Side-chain swaps in a minibinder for subtilisin-like protease SBT3.11

Target sequence: MSGQSTAVHIVYTERPHNEEPEAYHIRTLASVLGSQDAAREALVYSYKNAASGFSARLTSDQVAEIAKQPGVLQVVQSGNNKLHSGGGAARLH

Starting binder: SALRRLRRLYERFRRFMRRYADREEKLRRYLRDLYAIYELIRTEAIASGRPDSDAVHEAFRRALLRVLDYARRYFPSEGAFEAAVRFVRSQ

Co-folded model of the target and the binder:
């Protein structure tokens, strides 16, 4: 596959205890994407209250690498625009 | 179907919570996180191929009670919190 297409994924993680959640999310993304700037561009949202994890724009190869990172429990592809437009989390976008 | 029932519970809870969340930003943040929880349960139900509607519903109801517990201090009163718990339990 020569393409670099991305899709939004939700990455579920263990809750960080000695680090700010978004800082942990950026560090995890940066370790796969190669820089903090790339991580910030890919990050969509940090879930730090009732859930622990983040959503980000990732290619399938990047998903495979994210899944290997410490503290990452599961990665799922998001239901995309349909739910964001109708979901409670999206009502203030 | 199990997925329709799940979506309806999510939307009923979101609607119920507007009374409190419209006036409290921290509650809105918990509701935003709830989307990730809903999506995980939905994705797992789809992956099972034949989701048990009662099991999916109960898993999400338990998740809602957990969210309420995490957000308890941000409710305007203990009575408001208890009303939300009763709402979830009645679903």
């Amino acid at each position: 596959m020569s393409g670099q297409s991305t899709a939004v994924h939700i990455v579920y993680t263990e809750r960080p205890h000695n680090e700010e959640p978004e800082a942990y999310h950026i560090r995890t993304l940066a370790s796969v994407l190669g820089s903090q700037d790339a991580a910030r561009e890919a990050l969509v949202y940090s879930y730090k209250n009732a859930a622990s994890g983040f959503s980000a724009r990732l290619t399938s190869d990047q998903v495979a690498e994210i899944a290997k990172q410490p503290g990452v429990l599961q990665v799922v592809q998001s239901g995309n625009n349909k739910l964001h437009s109708g979901g409670g989390a999206a009502r203030l976008h | 179907s199990a997925l329709r029932r799940l979506r309806r519970l999510y939307e009923r809870f979101r609607r119920f919570m507007r009374r409190y969340a419209d006036r409290e930003e921290k509650l809105r943040r918990y509701l935003r996180d709830l989307y990730a929880i809903y999506e995980l349960i939905r994705t797992e139900a789809i992956a099972s191929g034949r989701p048990d509607s009662d099991a999916v519903h109960e898993a999400f109801r338990r998740a809602l009670l957990r969210v309420l517990d995490y957000a308890r201090r941000y409710f305007p009163s203990e009575g408001a919190f208890e009303a939300a718990v009763r709402f979830v339990r009645s679903q």

The target was the flowering-plant protease SBT3.11, or possibly one domain of it, and the binder was 91 residues long. Structures and outcomes alike were predicted by computer, and none was checked by experiment.

The site combined strand residues of the target, including Ile10, Tyr12, Tyr45, Tyr47 and Val76, with loops at Lys48 to Ala51 and around Ser78. The binder met it mainly through helix 2. Each design below made one swap in the template, meaning the best binder so far.

Design 1. Thr43→Asp changed a helix 2 residue that rested against the target's Val76. The predicted interaction lost much of its strength against the template. No reliable bound arrangement emerged, possibly because a charged group is costly to strip of water beside a nonpolar valine.

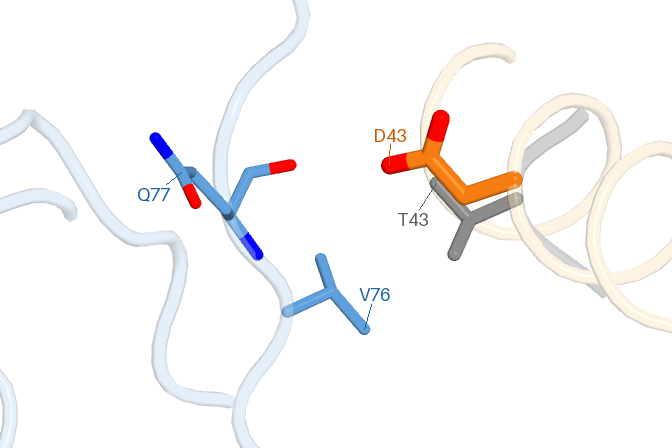
Thr43→Asp overlaid on the template's pose near target Val76 and Gln77, with the old side chain gray, the new one orange and target residues blue. Here and below, any dashes link polar atoms that lie close in one sampled model; the description keeps to bonds found in a majority of the models.

Design 2. Ala36→Ser altered a residue that touched target Tyr47 and hydrogen-bonded through its backbone to target Tyr12. In simulations of the complex, the variant was predicted to bind far less favorably than the template. It could not be placed with confidence. An added hydroxyl may have found neither room nor a partner among the tyrosines.

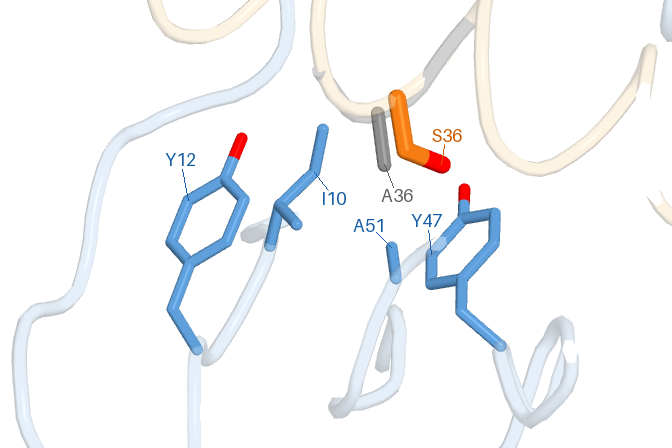
Ala36→Ser overlaid on the template's pose, with target Ile10, Tyr12, Tyr47 and Ala51.

Design 3. Asp33→His replaced a residue that hydrogen-bonded to the target backbone from Lys48 to Ala51 and lay against Tyr47, Asn49 and Ala50. The variant was predicted to bind far worse, and its position was uncertain. A compact carboxylate is well suited to accepting bonds from a loop's backbone NH groups, which a bulky, mostly neutral ring probably could not reproduce.

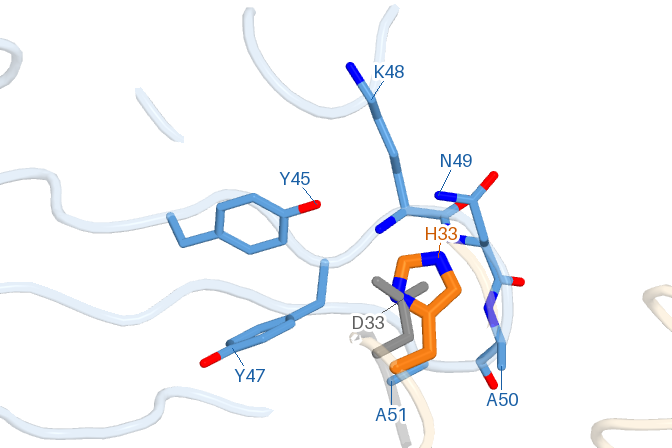
Asp33→His overlaid on the template's pose, beside target Tyr47 and Lys48 to Ala51.

Design 4. Tyr35→Asp exchanged a side chain that hydrogen-bonded to target Ser78 and leaned on target Leu83 and His84. Carrying it, the binder was expected to be much weaker than the template. No dependable complex was found. Aspartate likely offered too little reach and nonpolar surface to stand in for the ring.

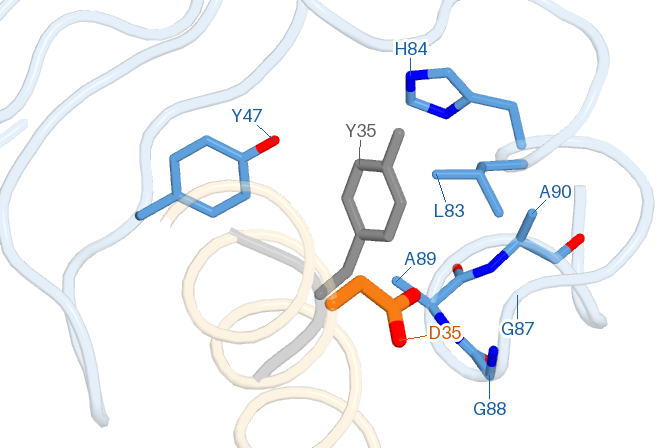
Tyr35→Asp overlaid on the template's pose, near target Tyr47, Leu83 and His84.

Design 5. Leu31→Pro changed a helix 2 residue with no lasting target contact. Modeling suggested that it greatly loosened binding, leaving no clear placement. Proline lacks the backbone NH that a helix relies on, so it may have distorted the helix carrying most of the interface.

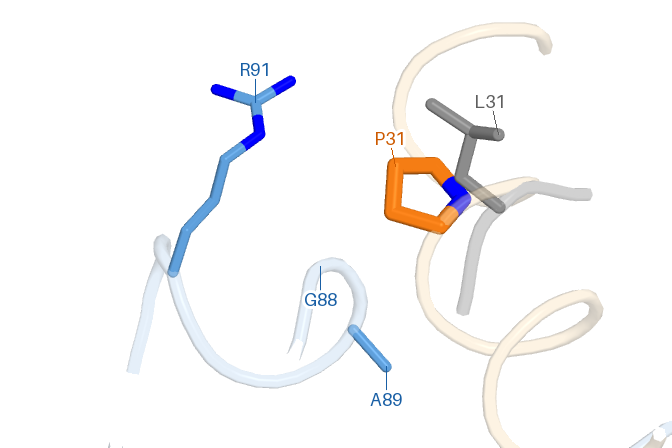
Leu31→Pro overlaid on the template's pose, with target Gly88, Ala89 and Arg91.

Design 6. Arg29→Glu reversed the charge of a helix 2 residue that only grazed target Asn49. The swap was expected to make binding much tighter, and this design became the template. The binder shifted, and both its Glu29 and its Lys26 formed hydrogen bonds to Asn49. Glutamate can accept a bond from an asparagine amide, and it may also have steadied the lysine one helical turn away.

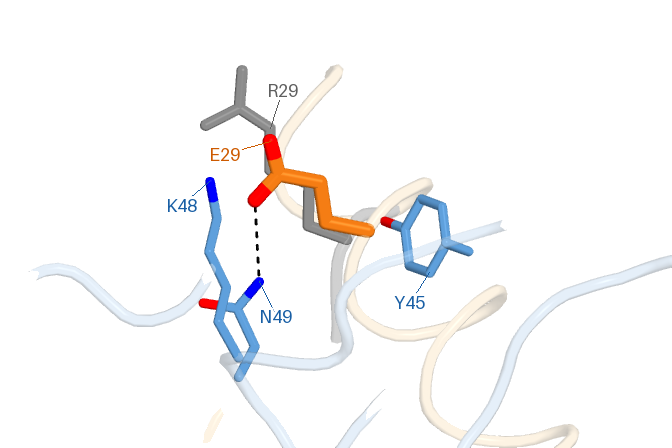
Arg29→Glu with target Tyr45, Lys48 and Asn49.

Design 7. Thr43→Ser removed a methyl group from the residue lying against target Val76. The computed interaction gained strength over the template, and the swap was carried forward. Serine kept the Val76 contact while the binder moved, suggesting that a smaller side chain let the helix settle more comfortably.

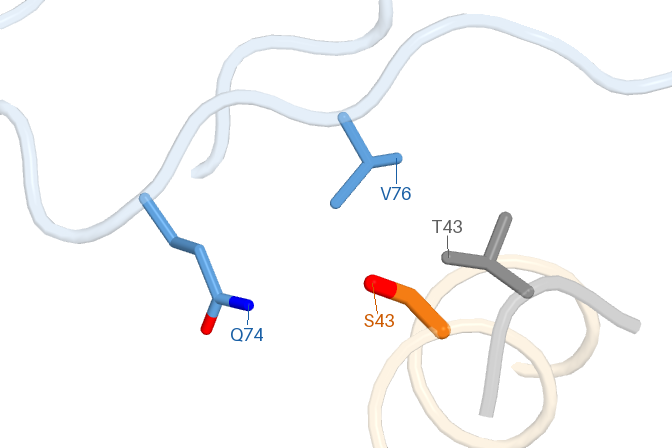
Thr43→Ser with target Gln74 and Val76.

Design 8. Asp33→Leu replaced the aspartate, which in this template bonded to the target backbone from Asn49 to Ala51 and still touched Tyr47. In simulations, the variant was predicted to bind far less favorably and had no trustworthy position. Leucine resembles aspartate in shape, but its side chain cannot hydrogen-bond, so it probably left the loop's polar groups unsatisfied.

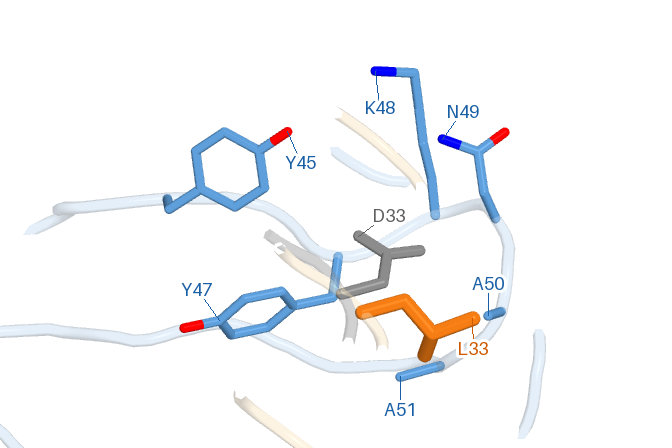
Asp33→Leu overlaid on the template's pose, beside target Tyr47 and Lys48 to Ala51.

Design 9. Asp33→Glu lengthened the same loop-binding side chain by one carbon while keeping its charge. The modeled interface bound far worse. Yet glutamate bonded to the target backbone from Lys48 to Ala51 and to Asn49 itself, and binder Arg32 gained a bond to target Tyr45. Position 33 no longer nestled against target Ala50, and binder Lys26 lost its bond to Asn49. These contacts hardly explain so large a drop, though the longer chain may have been strained.

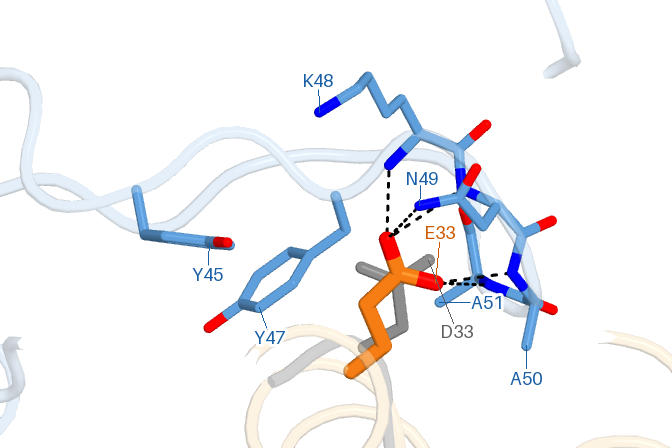
Asp33→Glu with target Tyr45, Tyr47 and Lys48 to Ala51.

Design 10. Arg28→Val altered a helix 2 position that had no consistent contact with the target. With it, the binder was predicted to be much weaker than the template. Valine found no partner either, but the binder shifted. Its Asp33 picked up target Ala51, while its Lys26 lost the bond to Asn49 and its Tyr30 left Ala50. Valine's poor fit to helices may have acted indirectly.

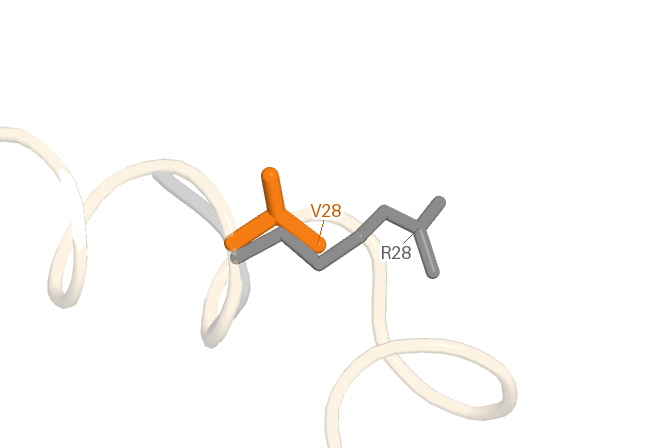
Arg28→Val with the template overlaid on the variant's pose and no target residue near enough to draw.

Design 11. Asp33→Thr put a hydroxyl-bearing residue in place of the carboxylate that held the backbone of target Asn49 to Ala51. Modeling pointed to much looser binding, with no convincing arrangement of the complex. Taken with histidine, leucine and glutamate, this suggested that the loop needed aspartate's charge and its short reach together.

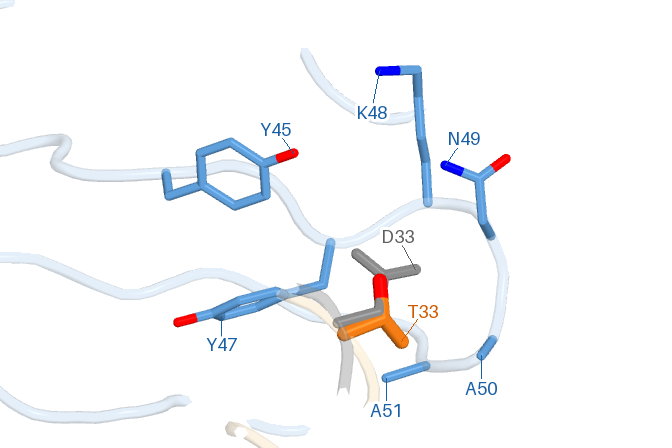
Asp33→Thr overlaid on the template's pose, beside target Tyr47 and Lys48 to Ala51.

Design 12. Arg28→Tyr placed a ring where arginine had no steady partner on the target. The swap was expected to make binding weaker. The binder moved, its Tyr28 met target Arg91 and its Tyr35 reached target His84, gains that do not account for the decline. Since valine also fared badly, arginine's charge or its preference for helices may have mattered.

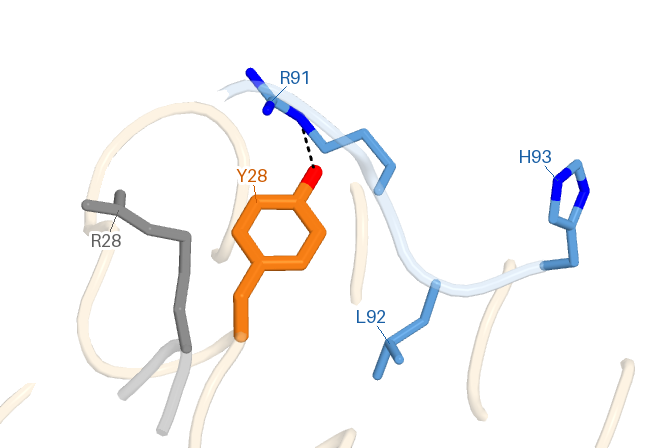
Arg28→Tyr with target Arg91, Leu92 and His93.

Design 13. Tyr35→Phe removed the hydroxyl from a residue that bonded to target Ser78 and, in this template, touched Ile10 and Leu83. The predicted interaction kept about the same strength, and the template stayed. Phenylalanine held on to target Ile10 and traded Ser78 and Leu83 for His84, Gly88 and Ala89. Given the result with aspartate, the ring seemed to matter more than the hydrogen bond.

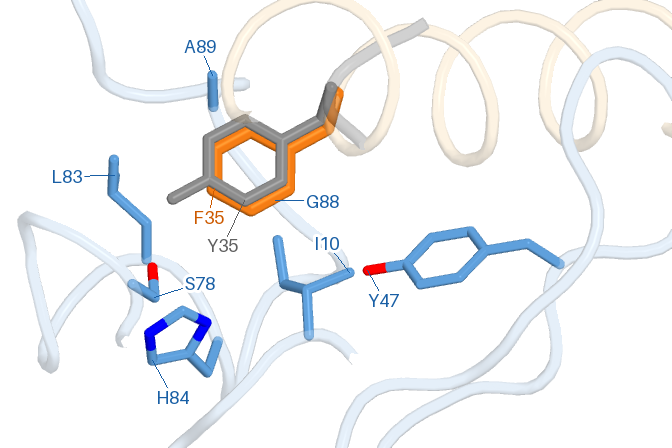
Tyr35→Phe with target Ile10, Ser78, Leu83, His84, Gly88 and Ala89.

Design 14. Tyr30→Ser shortened a helix 2 side chain that lay over target Asn49 and Ala50. The variant was predicted to bind less favorably than the template. Serine made no lasting contact and binder Lys26 lost its bond to Asn49, although binder Tyr70 now touched that residue. The loop had probably benefited from the cover of the Tyr30 ring.

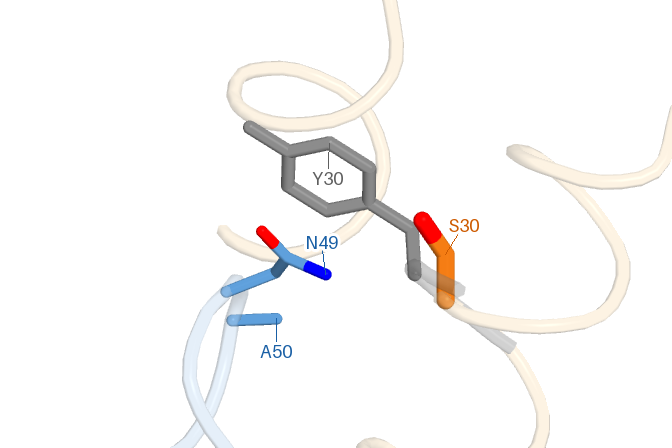
Tyr30→Ser with target Asn49 and Ala50.

Design 15. Tyr70→Gln changed a helix 3 residue with no persistent target contact in the template. The modeled interface bound better, and this design became the template. Glutamine only brushed target Asn49 and Ala50, too little to explain the gain. A slimmer, flexible side chain may have fitted more easily beside the loop.

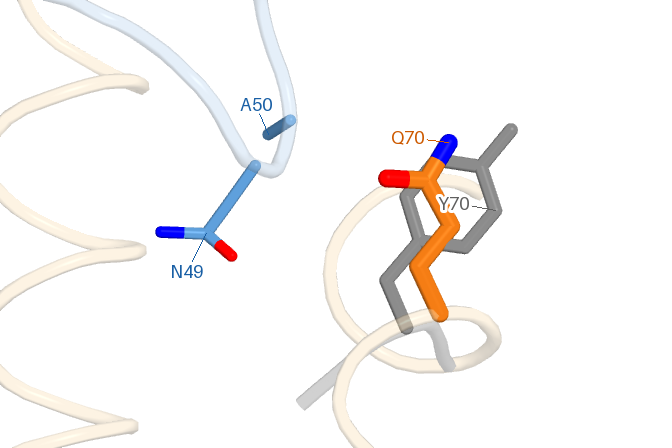
Tyr70→Gln with target Asn49 and Ala50.

Design 16. Ser43→Leu enlarged the residue resting on target Val76. Carrying it, the binder was expected to be far weaker than the template. Leucine still touched Val76, so the contacts alone gave no explanation. With serine preferred to threonine and aspartate strongly disfavored, this spot appeared to suit something both small and uncharged.

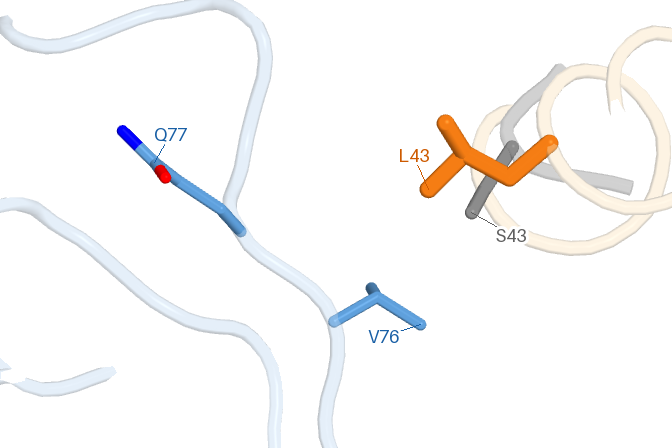
Ser43→Leu with target Val76 and Gln77.

The best binder overall was design 15, carrying Arg29→Glu + Thr43→Ser + Tyr70→Gln. It was predicted to bind far better than the starting binder, with a confidently modeled interface.

Final binder: SALRRLRRLYERFRRFMRRYADREEKLREYLRDLYAIYELIRSEAIASGRPDSDAVHEAFRRALLRVLDQARRYFPSEGAFEAAVRFVRSQ

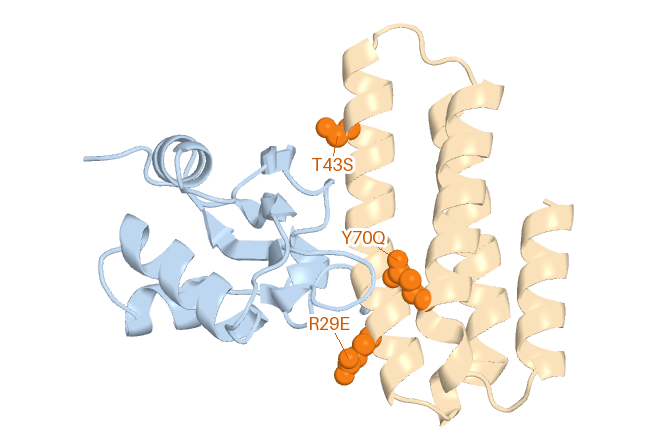
The whole final complex, with the target pale blue, the binder pale orange and the side chains that differ from the start as orange spheres.

Against this target, the predictions favored a helix that gave the Lys48 to Ala51 loop well-placed polar partners. On the binder, that meant aspartate at 33 for the loop's backbone, glutamate at 29 alongside Lys26 for target Asn49, and tyrosine at 30 to cover Asn49 and Ala50. At nearby position 70, glutamine was preferred to tyrosine.

Along the target's strands, the models favored an aromatic ring at binder position 35 against Ile10, alanine at 36 against Tyr47, and a small neutral residue at 43 against Val76. Binder Arg32, Ile37, Glu39, Leu40 and Val67 also made contact but were never varied. The predictions argued against replacing Asp33, even with glutamate, and against aspartate at 35 or 43, serine at 36 and bulk at 43. They also called for care where helix 2 made no steady contact, favoring arginine at 28 and no proline at 31.